# Fitting a nanobody to an ArsR family regulator

A lone tyrosine is the only aromatic residue in a mostly helical patch of this target, a DNA-binding transcriptional regulator of the ArsR family from Sphingomonadaceae.

Target sequence: MEPTLQIDTLAALANETRLSVYRALKAAGPNGLAAGALASELSIAPNSLSNHLGILTRAGVVARRRHGRSIIYSANPDRVRALAKLLVDS

Starting nanobody (VHH): QWQLVESGGGLVQAGGSLRLSCTASGFTSRIILIGWYRQTAGNEREWVAFIFGGFEPLYADSVKGRFTISRDNAKNTVYLQMNSLKPEDTAVYYCATRSYDGGLRMSWGQGTPVTVSS

A model of the two together, with the target as the first chain:
Amino acid sequence: MEPTLQIDTLAALANETRLSVYRALKAAGPNGLAAGALASELSIAPNSLSNHLGILTRAGVVARRRHGRSIIYSANPDRVRALAKLLVDS
Amino acid sequence: QWQLVESGGGLVQAGGSLRLSCTASGFTSRIILIGWYRQTAGNEREWVAFIFGGFEPLYADSVKGRFTISRDNAKNTVYLQMNSLKPEDTAVYYCATRSYDGGLRMSWGQGTPVTVSS
Repeated sequence: MEPTLQIDTLAALANETRLSVYRALKAAGPNGLAAGALASELSIAPNSLSNHLGILTRAGVVARRRHGRSIIYSANPDRVRALAKLLVDS
Repeated sequence: QWQLVESGGGLVQAGGSLRLSCTASGFTSRIILIGWYRQTAGNEREWVAFIFGGFEPLYADSVKGRFTISRDNAKNTVYLQMNSLKPEDTAVYYCATRSYDGGLRMSWGQGTPVTVSS
């Protein structure tokens, strides 16, 4: 994992709202959630959630995919686990 | 000033339990990674259990199922509940953390000794 990507990933997870979003997506499993369902579950304003999802997606800890007319978000636990191992091993 | 203060170590018989505590003080930013390493005499420190991304526990294979890490965010305290202890668990246990205020470097506590007698 490149140093710039490590810094971006740490910054993405260094926020309580983004951690809550990540946890909710991890709990949803590989099927993920649409942004609307996620906003409702976490009681987060849609504009604020969109900003947080953008940050998490750019860091690679959340993935997005199109499913029909919807955009579905899912956690990328392999990325988060790889970062955790790098941090504890270094 | 950054401080990690461990407590809860001691002497216990095999099969027993101990609960370690680590309180973080002086941090001005969110802790990203917090947990425990241990070190036996003559060896390097090895990781034991960590909370990453807030509530994502990670356990070494040697302790999985026996140890449980938990966090009290209101008190900035992390706990390591150690059950079914074995003589091989004898070590000095160190609290460790990474945070933005620590420059993303590992910050260490002073260590708390744990001895498990057979």

Nanobody numbering is sequential along the chain. All structures and effects on binding here are computed, reflecting a model's assessment of the interface rather than a measurement.

## CDR2 and the target's helices

The first design substitutes F52L in the binder's CDR2 and is predicted to leave binding about unchanged. Neither version can be placed reliably on the target, so there are no dependable contacts to compare. The starting sequence remains the running best.

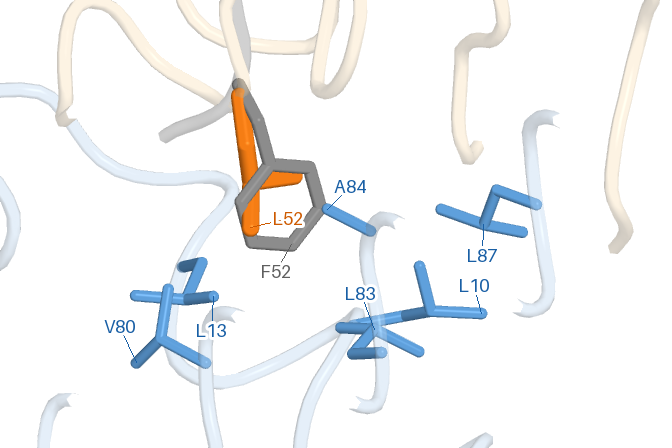
Binder F52L near target V80, A84 and L87, with the old side chain gray, the new one orange and target residues blue. Each close-up shows one of several predicted models, with close polar atoms joined by dashes; the discussion ignores those that don't recur across predictions.

Next door, G53L is predicted to improve binding. The glycine version has no settled placement, whereas the new leucine rests against target L13 and L19. Adding a nonpolar side chain probably gives the loop a foothold on these leucines. G53L is carried forward.

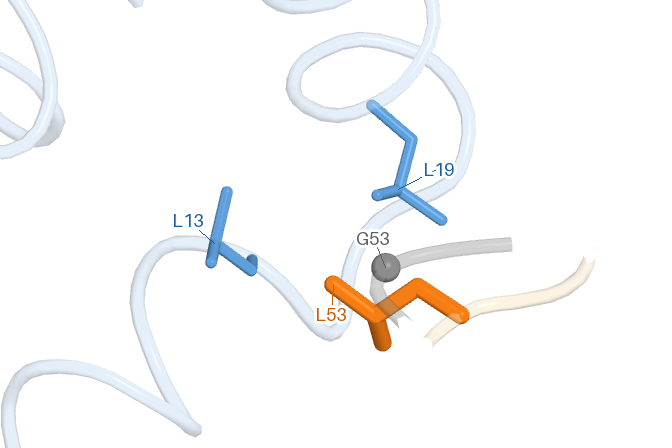
Binder G53L beside target L13 and L19.

Pairing L58I in CDR2 with Y100M in CDR3 is predicted to be harmless, though it brings no gain and is not kept. Binder position 58 stays on target A84 while trading K85 for V88. Binder Y100 hydrogen-bonds to the backbone of target L10 and touches A14, but methionine finds no lasting partner. The contacts do not explain why that loss is tolerated.

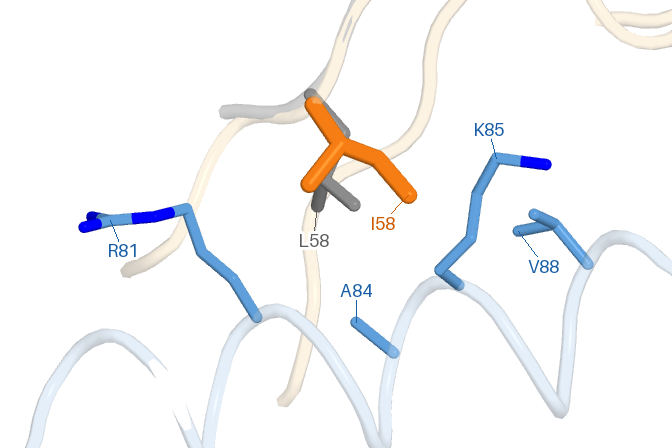
Binder L58I among target R81, A84, K85 and V88.

The combination of L53F and R98N is computed to be strongly unfavorable. In the running best, binder L53 meets target L13 and L19, while binder R98 in CDR3 hydrogen-bonds to target L87 and S90. The variant has no reliable placement. The ring may be too bulky or the asparagine too short, but this design cannot separate the two.

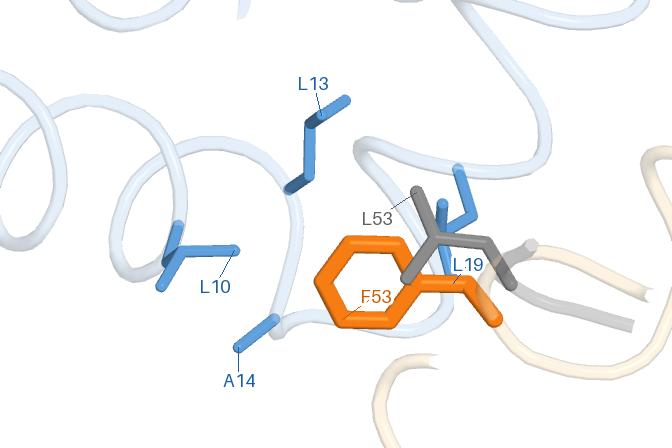
Binder L53F near target L10, L13, A14 and L19.

F52K with L58H is predicted to impair binding severely. Binder F52 lies against target V80, L83, A84 and L87, and binder L58 against target A84 and K85. With both replaced, the binding mode becomes uncertain. Burying polar groups on this largely nonpolar surface is plausibly costly, although neither substitution is tested alone.

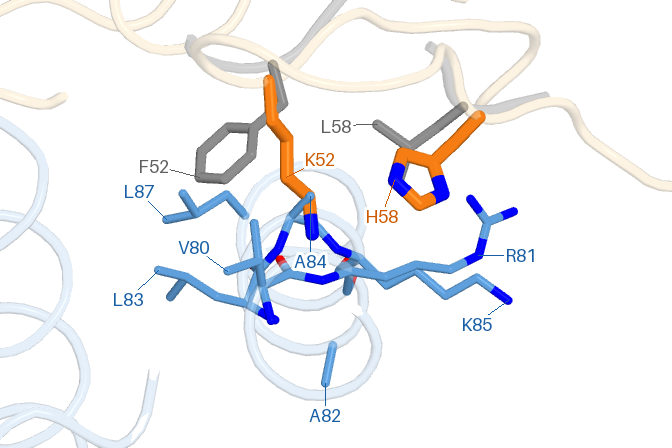
Binder F52K and L58H laid onto the earlier design's pose, near target V80, L83, A84, K85 and L87.

Another CDR2 pair, F50H and E56D, is predicted to be very harmful. Beforehand, binder F50 covers target V88 and binder E56 forms a salt bridge with target K26. Afterward, no convincing arrangement emerges. Histidine is more polar than phenylalanine and aspartate has less reach than glutamate, so either could contribute.

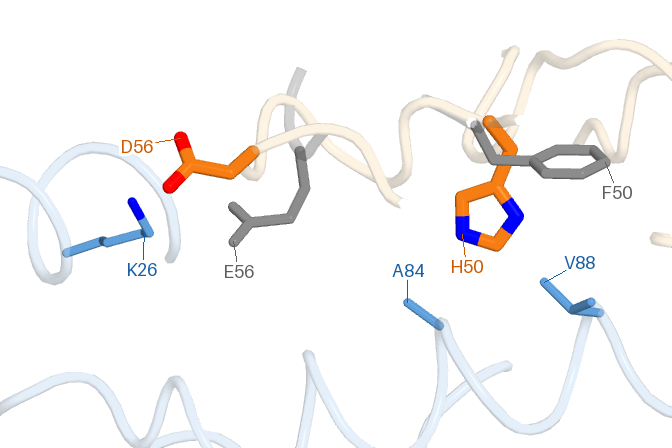
Binder F50H and E56D with target K26, A84 and V88.

## The binder's loops, at the center and the edges

G102R in CDR3 is computed to be neutral. Neither glycine nor arginine keeps in contact with the target, which may be why so large a chemical change matters little. The running best still carries only G53L.

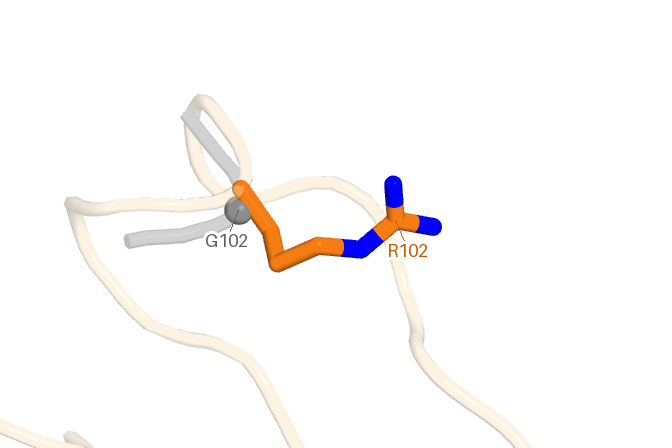
Binder G102R, with no target residue close enough to draw.

F52L returns, now on top of G53L, and is predicted to be helpful. Leucine keeps target V80 and A84, gives up L83 and L87, and picks up R81. Binder L33, Y37 and L53 gain contacts with target A84, V88 and Y22, respectively. Meanwhile, binder R30 loses its salt bridge to target E16, and binder L58 leaves target A84.

The smaller side chain seems to let its neighbors settle differently. Since it makes no difference in the starting sequence, its benefit apparently depends on L53. The running best now carries F52L and G53L.

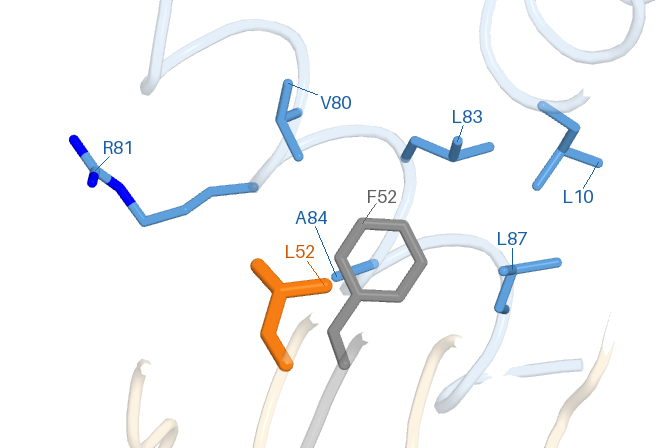
Binder F52L beside target V80, R81, L83, A84 and L87.

Combining I32V in CDR1 with G102R is computed to be unfavorable. Binder I32 grazes target L10 and L87, valine grazes only L87, and binder position 102 still has no steady partner. Binder L58 regains target A84, but binder L33 and Y37 lose their packing, and binder W47 loses a hydrogen bond to target D89. The earlier neutral result for G102R casts suspicion on I32V, though that comparison used a different background.

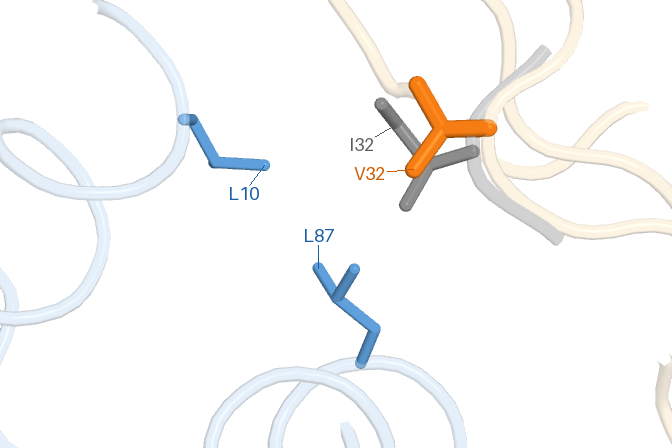
Binder I32V near target L10 and L87.

## CDR3 and the target's N-terminal stretch

D101T is predicted to impair binding sharply. Neither side chain holds a target contact, so direct interactions do not explain the result. The losses appear in CDR2: binder L53 gives up target Y22 and its backbone hydrogen bond to target R23, and the salt bridge from binder E56 to target K26 disappears. The aspartate may support a loop shape that positions the rest of the binder.

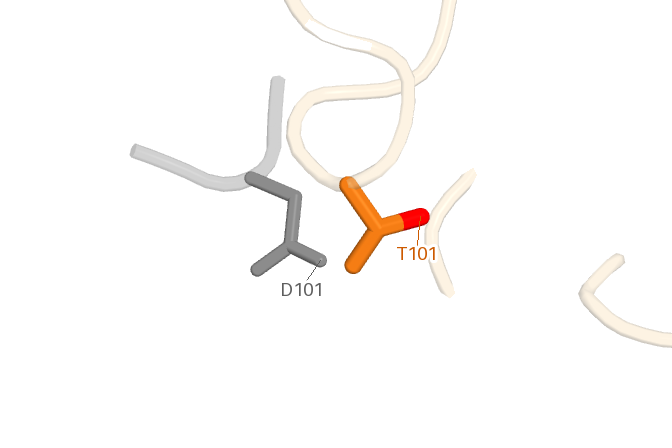
Binder D101T, with no target residue near enough to show.

Y100L is computed to be highly unfavorable. The tyrosine spans target L10, A11 and A14, whereas leucine only brushes A14. Binder F55 gains target L13, L19 and V80, but binder L52 loses target V80 and R81, and binder L33 loses target A84. Removing the broad ring appears to shift the fit well beyond CDR3.

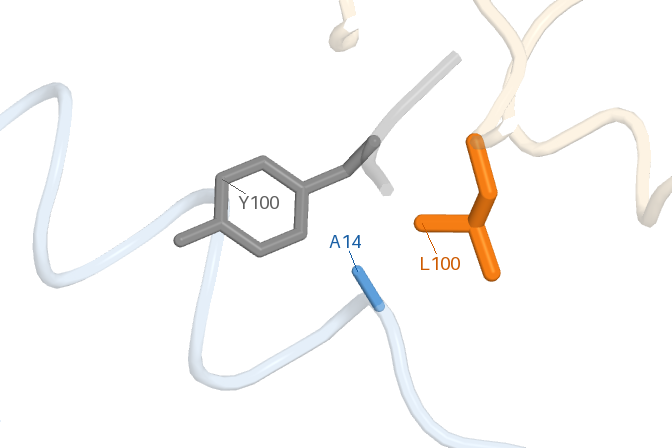
Binder Y100L near target A14, with the old binder laid onto the new pose.

Making L52F and Y100L together is predicted to be harmful, though less so than Y100L alone. Binder L100 again only skims target A14. The restored F52 keeps target A84 and exchanges V80 and R81 for L10 and L87, perhaps covering some of the surface the tyrosine vacates. Binder L58 returns to target A84, while the earlier packing gains at binder L33, Y37 and L53 vanish.

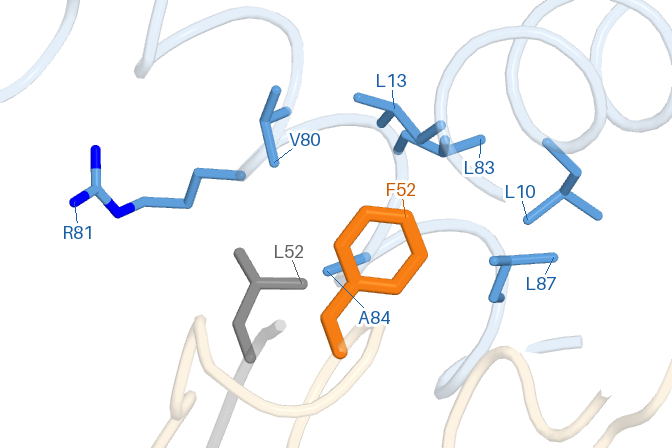
Binder L52F among target L10, V80, R81, A84 and L87.

Y100I is predicted to impair binding greatly. Isoleucine holds target A14 but misses L10 and A11. Binder L52 also loses target R81, and binder L104 loses target L87. Hydrophobicity alone seems insufficient in this background, although the earlier tolerance of methionine, alongside F52 and I58, argues against an absolute need for tyrosine.

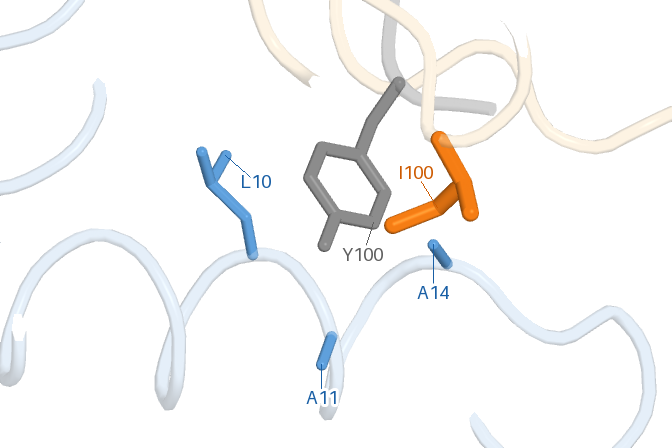
Binder Y100I beside target L10, A11 and A14.

## CDR1, CDR2 and the surface around the target's tyrosine

F55Q together with R98I is computed to be strongly unfavorable. Binder F55 lies across target Y22, R23 and K26, and binder R98 hydrogen-bonds to target L87 and S90. The variant cannot be positioned with confidence. Glutamine offers less nonpolar surface and an isoleucine side chain cannot hydrogen-bond, so either loss could be responsible.

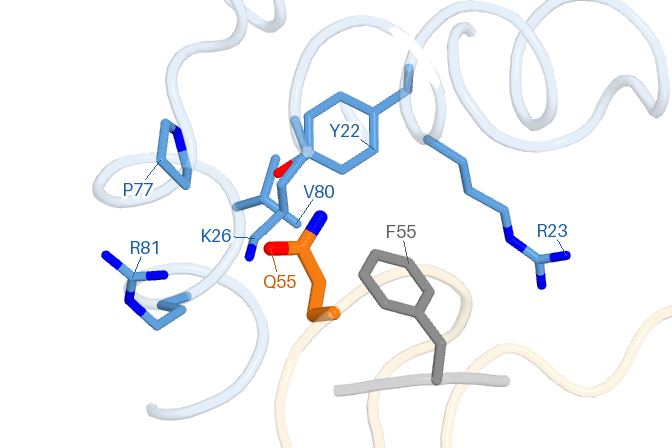
Binder F55Q laid onto the earlier design's pose, near target Y22, R23 and K26.

L52Y is predicted to be very harmful. Tyrosine retains target V80 and A84 but loses R81, while binder Y37 and F55 no longer rest against target V88 and K26, respectively. Phenylalanine also trails leucine in this background, so ring bulk is a plausible problem, and the hydroxyl may add a burial penalty.

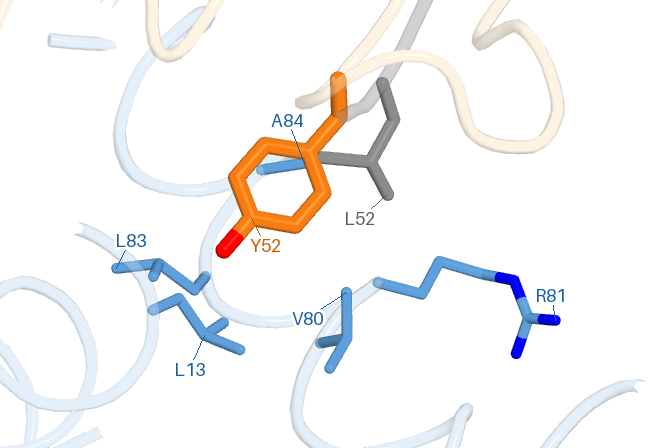
Binder L52Y with target L13, V80, R81, L83 and A84.

R30I in CDR1 plus F55I in CDR2 is predicted to improve binding. Binder R30 touches target A14 and hydrogen-bonds to its backbone, whereas isoleucine nestles against A14, N15, E16 and L19. Binder I55 keeps target R23 and K26 but releases Y22. Elsewhere, binder L53 gains target V80, and binder Y37 loses its packing against target V88. Broader coverage by CDR1 or a closer fit of CDR2 could explain the gain, but neither substitution is isolated. Both are kept.

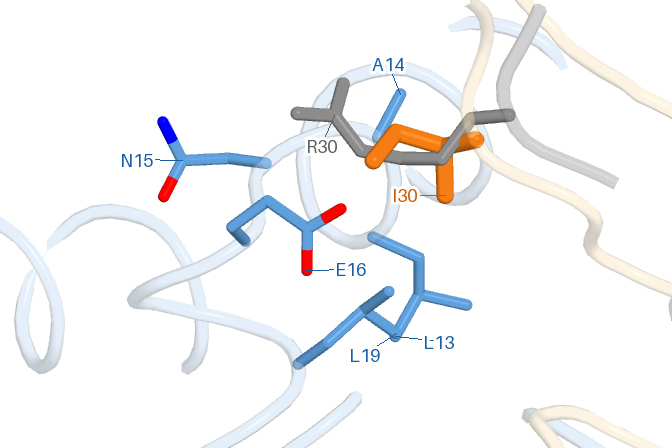
Binder R30I beside target A14, N15, E16 and L19.

## The whole interface

The best design overall carries R30I, F52L, G53L and F55I. It is predicted to bind far better than the start, with a confidently modelled interface.

Final sequence: QWQLVESGGGLVQAGGSLRLSCTASGFTSIIILIGWYRQTAGNEREWVAFILLGIEPLYADSVKGRFTISRDNAKNTVYLQMNSLKPEDTAVYYCATRSYDGGLRMSWGQGTPVTVSS

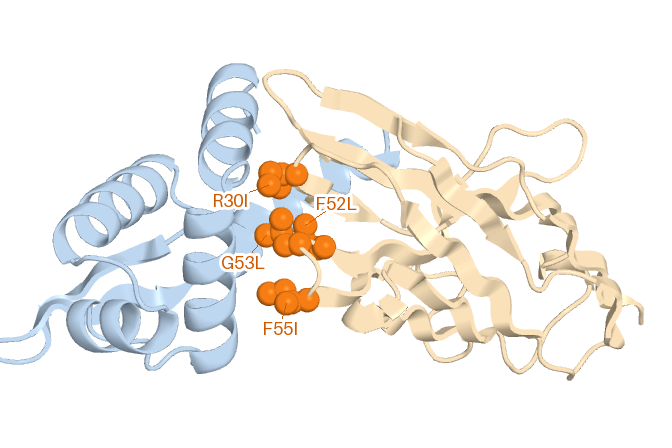
The final complex, with the target pale blue, the binder pale orange and side chains that differ from the start as orange spheres.

The predictions favor an aliphatic center in CDR2. The clearest evidence is for binder L53, against target L13, L19, Y22 and V80, and binder L52, against target V80 and A84. Isoleucines at binder positions 30 and 55 are favored as a pair. In CDR3, the preference is for a broad Y100 over target L10, A11 and A14, and for keeping binder D101 despite its lack of direct contact.

Around that center, binder L33, F50 and L104 provide nonpolar packing. Binder R98 hydrogen-bonds to target L87 and S90, framework Y37 and W47 do so to target V88 and D89, and binder E56 now pairs with target R81. These roles are less certain because none of these binder positions is tested alone.

The predictions argue against tyrosine at binder position 52, leucine or isoleucine at 100, and threonine at 101. More tentatively, from paired substitutions, they discourage making CDR2's nonpolar contacts polar, enlarging binder L53 or replacing binder R98.